Side-chain changes in a minibinder against DsrT

The target was DsrT, a component of the dissimilatory sulfite reductase system from an unclassified Candidatus Sulfopaludibacter.

Target sequence: MAVQSKEGIIESWLERVLRSDPGQSTAFLATERDPFRNPAGSTIRQALGILVDELLLGMDRGRITVAMDALMQIRAVQGLEPGHALEFLFQLKEILRSHLEGPEREFVNDRIDEVALLAFDLYMKYRERTYQARTNEARRRLFVMERRLAPCEEQDWQHRGGI

Starting design: DEEKEELLEEIEEMIEEMQRQFENMADFFEALKNNGGGNDDQYERIKNYASDTMKSNFEPLQKIMEELLQ

Folding the sequences together gives this model.
Amino acid sequence: MAVQSKEGIIESWLERVLRSDPGQSTAFLATERDPFRNPAGSTIRQALGILVDELLLGMDRGRITVAMDALMQIRAVQGLEPGHALEFLFQLKEILRSHLEGPEREFVNDRIDEVALLAFDLYMKYRERTYQARTNEARRRLFVMERRLAPCEEQDWQHRGGI
Amino acid sequence: DEEKEELLEEIEEMIEEMQRQFENMADFFEALKNNGGGNDDQYERIKNYASDTMKSNFEPLQKIMEELLQ
Repeated sequence: MAVQSKEGIIESWLERVLRSDPGQSTAFLATERDPFRNPAGSTIRQALGILVDELLLGMDRGRITVAMDALMQIRAVQGLEPGHALEFLFQLKEILRSHLEGPEREFVNDRIDEVALLAFDLYMKYRERTYQARTNEARRRLFVMERRLAPCEEQDWQHRGGI
Repeated sequence: DEEKEELLEEIEEMIEEMQRQFENMADFFEALKNNGGGNDDQYERIKNYASDTMKSNFEPLQKIMEELLQ
């Protein structure tokens, strides 16, 4: 695949990934390339670039895992529905249909399926952590509420003892 | 009571979000299967794993809600 075709694939893919996030400033995330001004967009762009490289070349599992882990951590924390969080893999197959032909397209589509399993496992890992944190916060709020509804045996001493 | 109602609403919202996510995920995997033409058994296993994982995250929230409604 030519280098310019790869850059076009990444830009098309990035645009679709960022457009699927209705709660964000999509234009800023897609266009601001300064990693200090747009760390989330920079992370997403870098991860997509690594994924395209490995899907077309060596399929280094270590690089794929690191890139996908970073991406799924962001998408799971953003509270995206699973379909939106994983839809970008479906869209990549669609994008590649117009850039690859014959056996190479089938070969890369099989690789995308392998990455989809990894993406799902990582997404569910981070989504579970997010739900656990929210559940723990709900449990903490219940504990505090129960203390407010119980008699406060010791607070009146300091209030009335203000001598 | 205002805090109890607020917490109940947040828990109900979390449960509704999880239910929407489960439905959306099922639709997404169905679409991937129909367009990929790949390994149907593999996609079905992913879908079942996702469903089981979402259900297991639901149970602790239901327990908290039941305690609040006592």

The binder had 70 residues, so every residue numbered higher belongs to the target. It began with two helices lying along a mostly helical face. At one end, binder F28, F29, L32 and I46 covered a hydrophobic patch formed by target L86, F90, L117 and F120. In the middle, M18 and Q21 met target Y131. At the other end, L7, L61, I64 and L68 lay along the stretch from T135 to M145, while E3, E10 and E17 formed salt bridges with target R148, R141 and R134.

All structures and binding outcomes here were computed, not measured. Each variant was built on and compared with the best design so far, called the reference.

1. The N24Q, N57T variant was evaluated, and the predicted effect was inconsequential. Q24 kept a hydrogen bond to target E81 but lost those N24 had made to the backbone of G83 and H84. T57 still touched Y131 but no longer reached E128. The lost contacts apparently mattered little, and the starting design remained the reference.

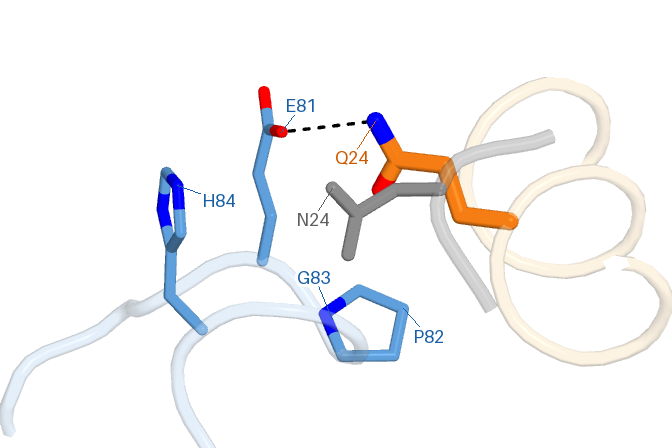
N24Q beside target E81, P82, G83 and H84, with the old side chain gray, the new one orange and target residues blue, as in all close-ups. Here and below, any dashes link polar atoms that lie close in one sampled model; the discussion ignores those that don't recur across predictions.

2. E3R, E17W and I46V on this target were a probable impairment. The variant could not be placed reliably, so its contacts were unknown. It removed the glutamates paired with target R148 and R134, put a positive charge in place of one, and shortened the side chain over L117 and F120. Any of these could have contributed.

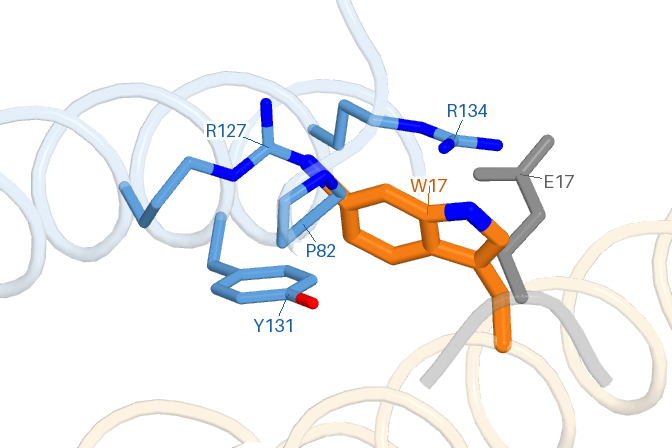
E17W with target P82, R127, Y131 and R134.

3. M14I and E16S in the binder left it likely on par with the reference. I14 rested against target R134 as methionine had, plausibly because either can cover the aliphatic part of an arginine. Position 16 had no lasting contact before or after. Neither change was kept.

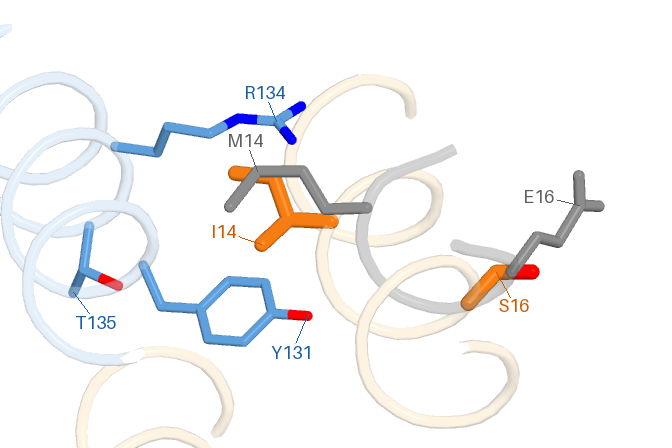
M14I and E16S with target Y131, R134 and T135.

4. Per the model, N35R and A50M probably raised affinity. M50 kept alanine's contact with target F120 and extended to M124, suggesting there was hydrophobic surface left to cover. R35 stayed against F90, though near the like-charged K93. Elsewhere, binder M25 gained Y123, while R20 lost its salt bridge to E81 and M54 left M124. Credit could not be divided, and the pair became the reference.

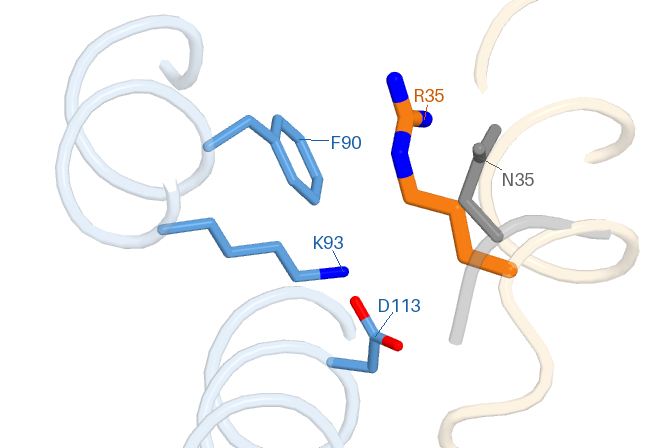
N35R with target F90, K93 and D113, the old binder laid onto the new pose.

5. With Q21L and Y43N applied, binding was predicted to go down. L21 traded a hydrogen bond to target Y131 for nonpolar contact with P82, M124 and Y131. N43 gave up the tyrosine's contact with L117, and nearby I46 lost both L117 and F120. Thinner coverage of the hydrophobic patch was a plausible cause, though neither change was isolated.

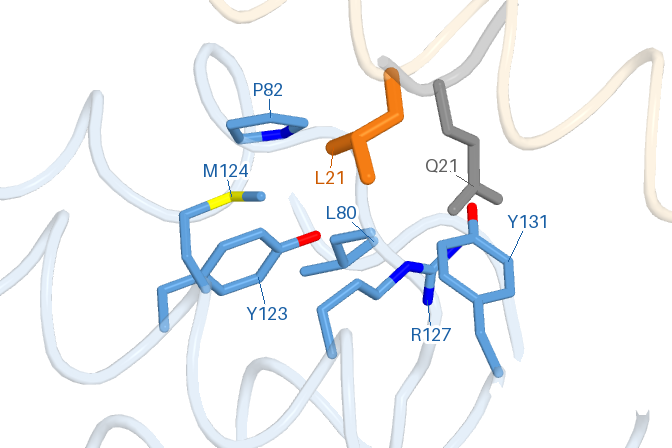
Q21L with target L80, P82, Y123, M124, R127 and Y131.

6. The E10Y, I46L variant was predicted to make no real difference. Y10 exchanged the salt bridge to target R141 for contact with A138, which binder I11 also reached. L46 held L117 but not F120. The new packing may have offset the losses, and the reference stood.

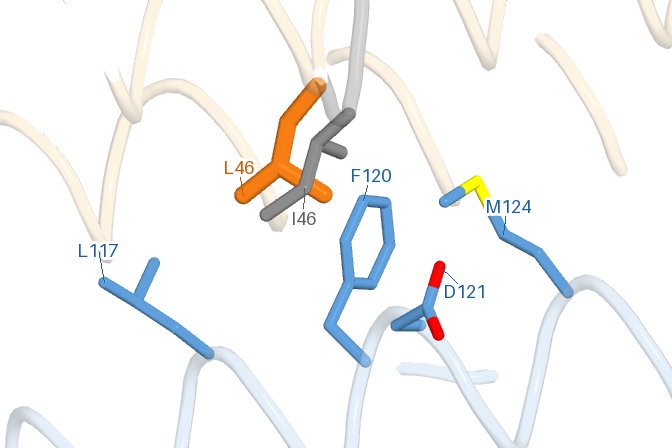
I46L with target L117, F120, D121 and M124.

7. F28Y and F29Y on this target were a probable impairment, and a large one. Y28 retained target G83, L86, F90 and F120 but lost P82, and Y29 came away from F120. Each change added only a hydroxyl. Burying such a group without a hydrogen-bond partner is costly, which may explain why this greasy patch took the pair so badly.

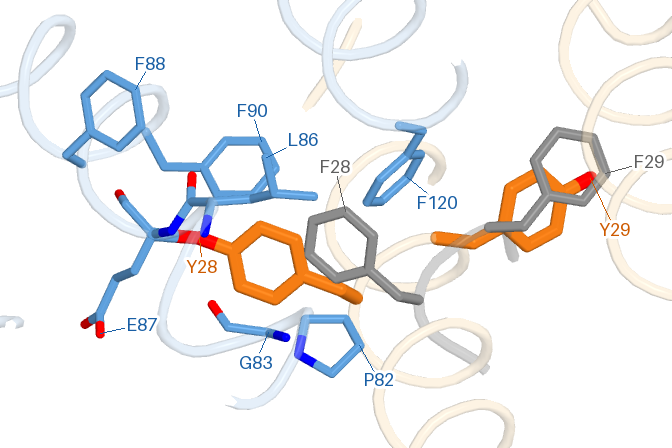
F28Y and F29Y with target P82, G83, L86, E87, F88, F90 and F120.

8. L7Q, F28K and L61I made the binder likely far poorer than the reference. No dependable pose emerged. In the reference, L7 lay against target R141, L142 and M145, L61 against T135, and F28 among P82, G83, L86, F90 and F120. Lysine seemed especially ill suited to that last site, but the other changes could have added to the loss.

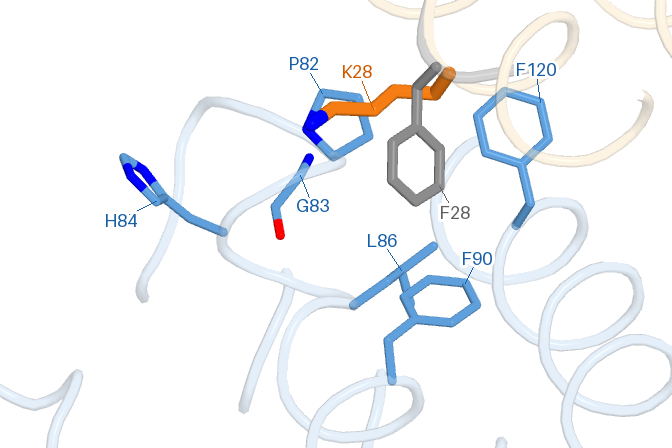
F28K with target P82, G83, H84, L86, F90 and F120, the variant laid onto the earlier design's pose.

9. Per the model, N24Q and P60A probably boosted affinity. Position 24 shifted from target P82 to E81, and A60, like the proline, only grazed T135 and R139. Elsewhere, binder R35 gained a salt bridge to D113, Q42 reached L117 and I46 reached M124. N24Q had brought no gain in variant 1, so removing a proline from the second helix may have helped, although the background differed. Both changes entered the reference.

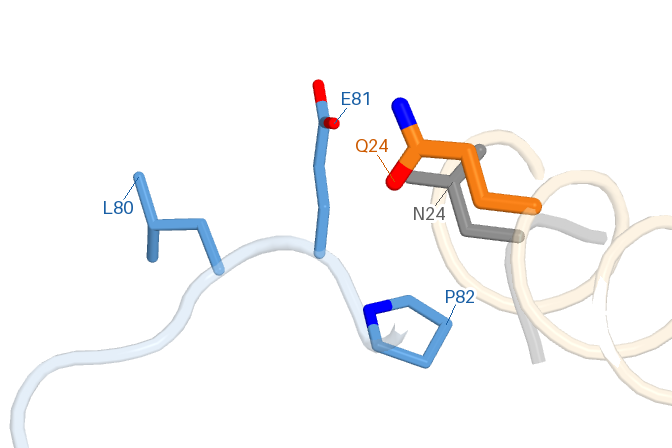
N24Q with target L80, E81 and P82.

10. With Q21L and F58L applied, binding was expected to stay flat. L21 replaced hydrogen bonds to target R127 and Y131 with packing against both, and position 58 stayed out of the interface. Binder L32 lost F90, and Y49 took over from N57 in bonding to E128. Leucine was thus tolerable at 21, casting more suspicion on Y43N in variant 5. Neither change was kept.

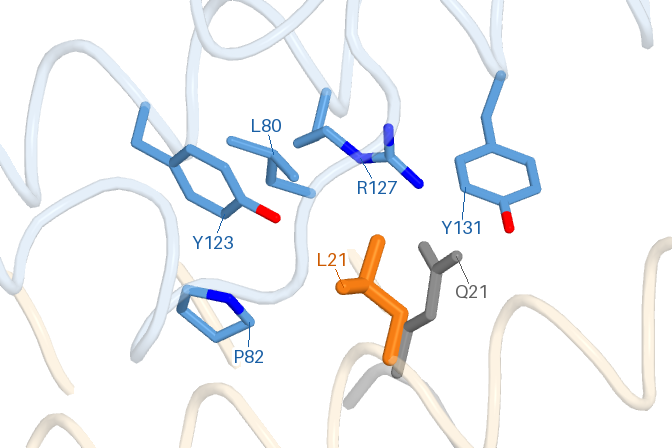
Q21L with target L80, P82, Y123, R127 and Y131.

11. The M25G, Y49S, Q70S variant was evaluated, and the predicted verdict was beneficial. G25 only brushed the target where methionine had pressed against P82, F120 and Y123. S49 gave up M124, and position 70 remained uninvolved. Meanwhile binder F29 gained L117, Q21 settled against R127 and E17 against Y131, though I46 lost M124. Shedding bulk may have let the helices seat better, but the contacts did not establish this. All three changes were carried forward.

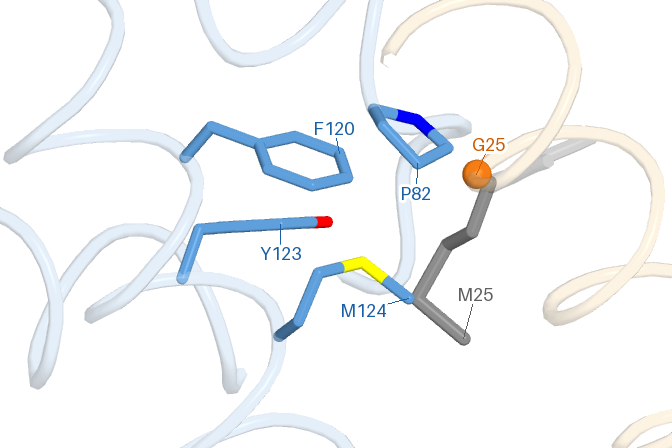
M25G with target P82, F120, Y123 and M124.

12. Q21M and F29Y on this target were a probable impairment. M21 lost the hydrogen bond to target R127 but touched M124, R127 and Y131. Y29 kept F120 and lost L117. Since position 21 had accepted a nonpolar residue in variant 10, and F29Y also featured in variant 7, the hydroxyl was the likelier cause.

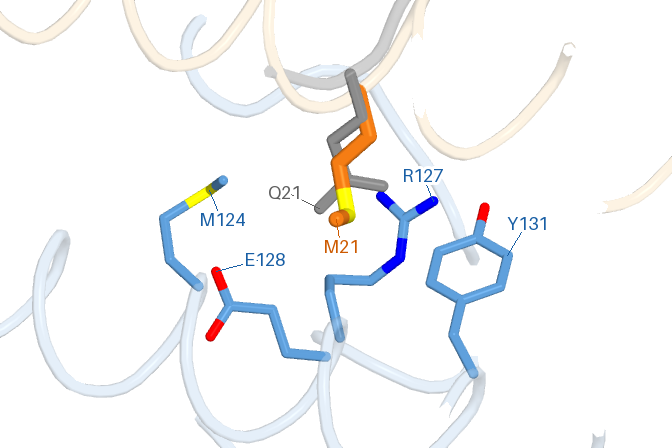
Q21M with target M124, R127, E128 and Y131.

13. G38A and L61A made the binder likely poorer than the reference. Loop position 38 skimmed target L117 either way, while A61 was too short to keep leucine's hold on T135. Binder R45 lost its salt bridge to D121 and Q42 left L117, despite new E17 bonds to R127 and Y131. Either lost packing or a loop strained without its glycine could have been responsible.

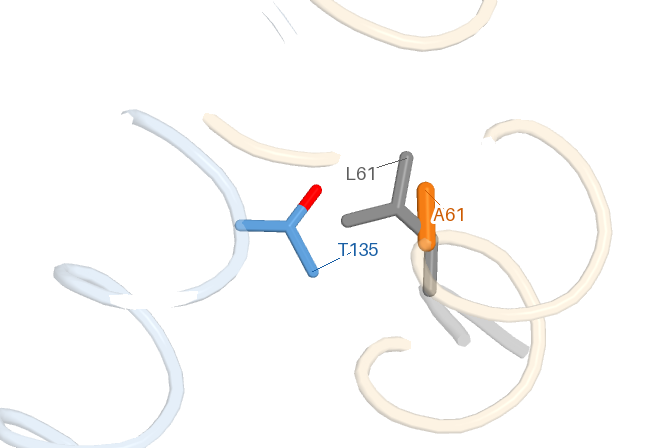
L61A with target T135.

14. Per the model, E6R, L7I and L32Y probably lowered affinity sharply. The binder's placement became uncertain. L32 had sat among target F90, L117 and F120, where tyrosine would add bulk and polarity. L7 had met A138, R141 and M145, and E6 had lain just beside R141, which an arginine might repel. These explanations could not be separated.

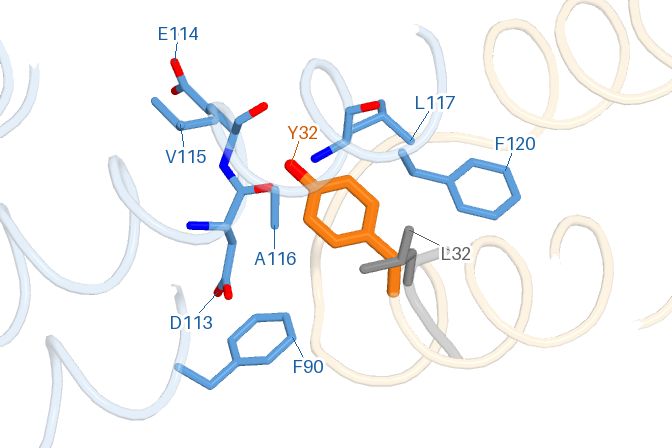
L32Y with target F90, D113, E114, V115, A116, L117 and F120, the variant laid onto the earlier design's pose.

15. With M14R and F29V applied, binding was predicted to fall steeply. R14 hydrogen-bonded to the backbone of target R134 but lost T135 and brought positive charge to an arginine-rich stretch. V29 kept F120 without reaching L117, and neighboring F28 lost P82. Charge repulsion and an underfilled patch were both plausible.

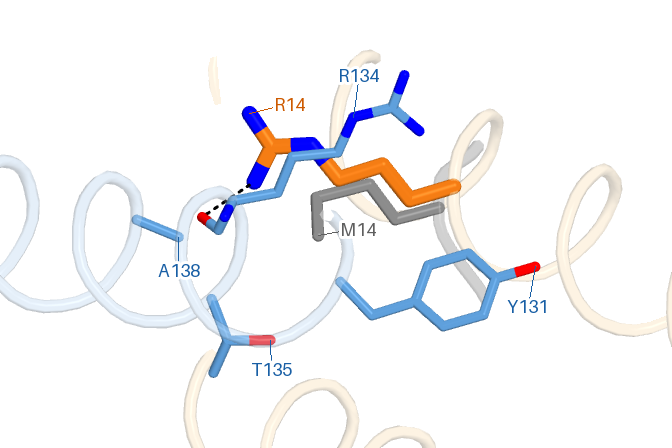
M14R with target Y131, R134, T135 and A138.

16. The L7Q, R35N, E67N variant was predicted to be detrimental. Q7 still met target R141 and M145 and hydrogen-bonded to the backbone of A138, but put an amide where leucine had offered nonpolar surface. N35 moved from F90 to D113, and N67 stayed on L142. Removing like charges near K93 and E146 was evidently not enough to compensate.

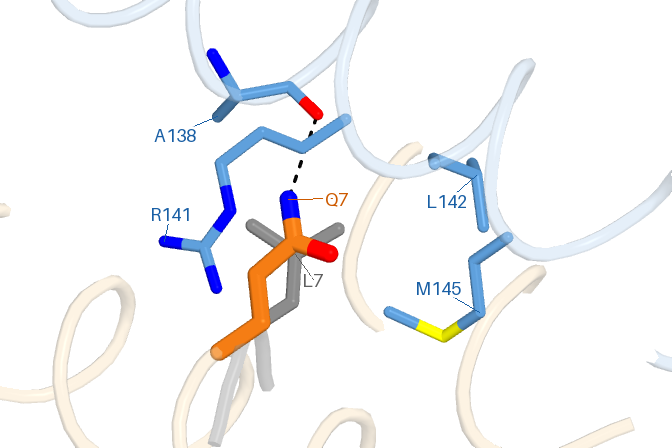
L7Q with target A138, R141, L142 and M145.

17. Q21F, F29L and M65I on this target were a probable wash. F21 lost the hydrogen bond to R127 but spread across target P82, Y123, M124, R127 and Y131. L29 kept only F120, and position 65 made no sustained contact. Leucine may be an adequate nonpolar substitute at 29, or the broader packing at 21 may have masked a loss. The reference was unchanged.

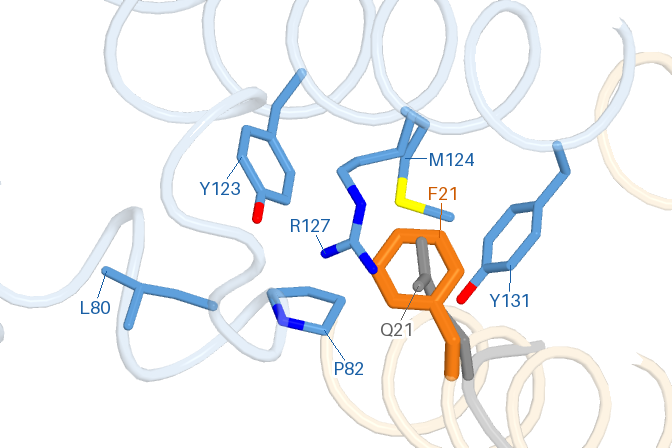
Q21F with target L80, P82, Y123, M124, R127 and Y131.

18. M14Q, Q21N and R45F left the binder likely level with the reference. Q14 stayed against target R134 and hydrogen-bonded to T135 and the backbone of Y131. N21 left R127 for Y131, and F45 forfeited the salt bridge to D121. New polar contacts may have balanced the lost ones, and nothing was carried forward.

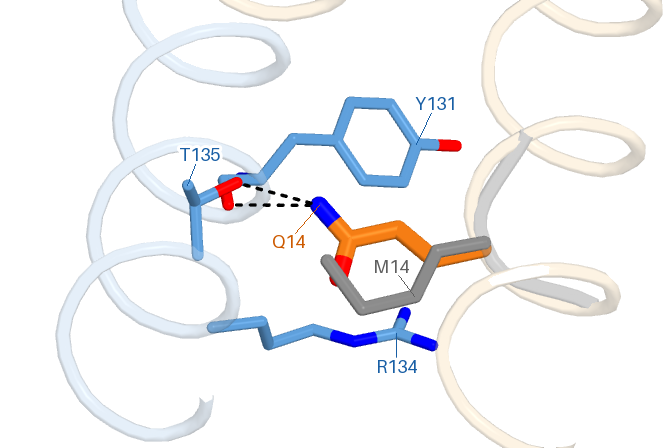
M14Q with target Y131, R134 and T135.

19. Per the model, F29D and I64R probably lowered affinity greatly. The binder adopted a different pose, in which neither new residue held the target. F29 had covered target L117 and F120, and I64 had lain against A138 and R139. Charges at both nonpolar contacts, one beside a like-charged arginine, probably disfavored the earlier arrangement.

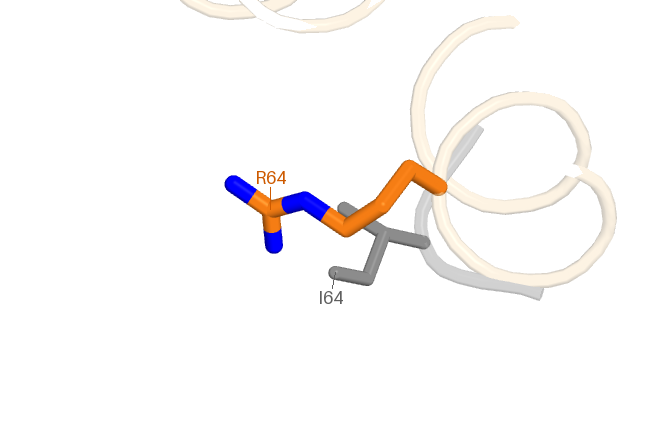
I64R, with the old binder laid onto the new pose and no target residue close enough to be drawn.

The best design was variant 11, carrying N24Q, M25G, N35R, Y49S, A50M, P60A and Q70S. It was predicted to bind far better than the start, with a confidently modelled interface.

Final design: DEEKEELLEEIEEMIEEMQRQFEQGADFFEALKNRGGGNDDQYERIKNSMSDTMKSNFEALQKIMEELLS

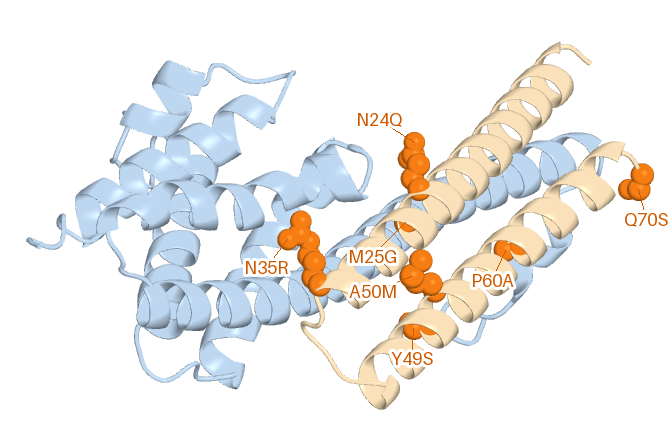
The whole final complex, with the target pale blue, the binder pale orange and side chains that differ from the start as orange spheres.

Most lessons came from combined changes, so single assignments remained inferences. Above all, the predictions favored nonpolar coverage of target L86, F90, L117 and F120. That meant phenylalanine at binder 28, phenylalanine or possibly leucine at 29, and leucine at 32, supported by Y43, I46 and M50. At the other end they favored L7, L61 and I64 along target T135 to M145. Every variant altering 7, 61 or 64 fared worse.

Around this core, the favored design had E3, E10 and E17 facing target arginines, although the E10 bridge could be traded for packing. It also had small residues at 25 and 49, and alanine in place of the helical proline at 60. Position 21 accepted polar, aliphatic or aromatic side chains, and position 14 accepted methionine, isoleucine or glutamine. The predictions argued against new hydroxyls or charges at 28, 29 and 32, valine at 29, and new positive charges facing the target's arginines from R134 to R148.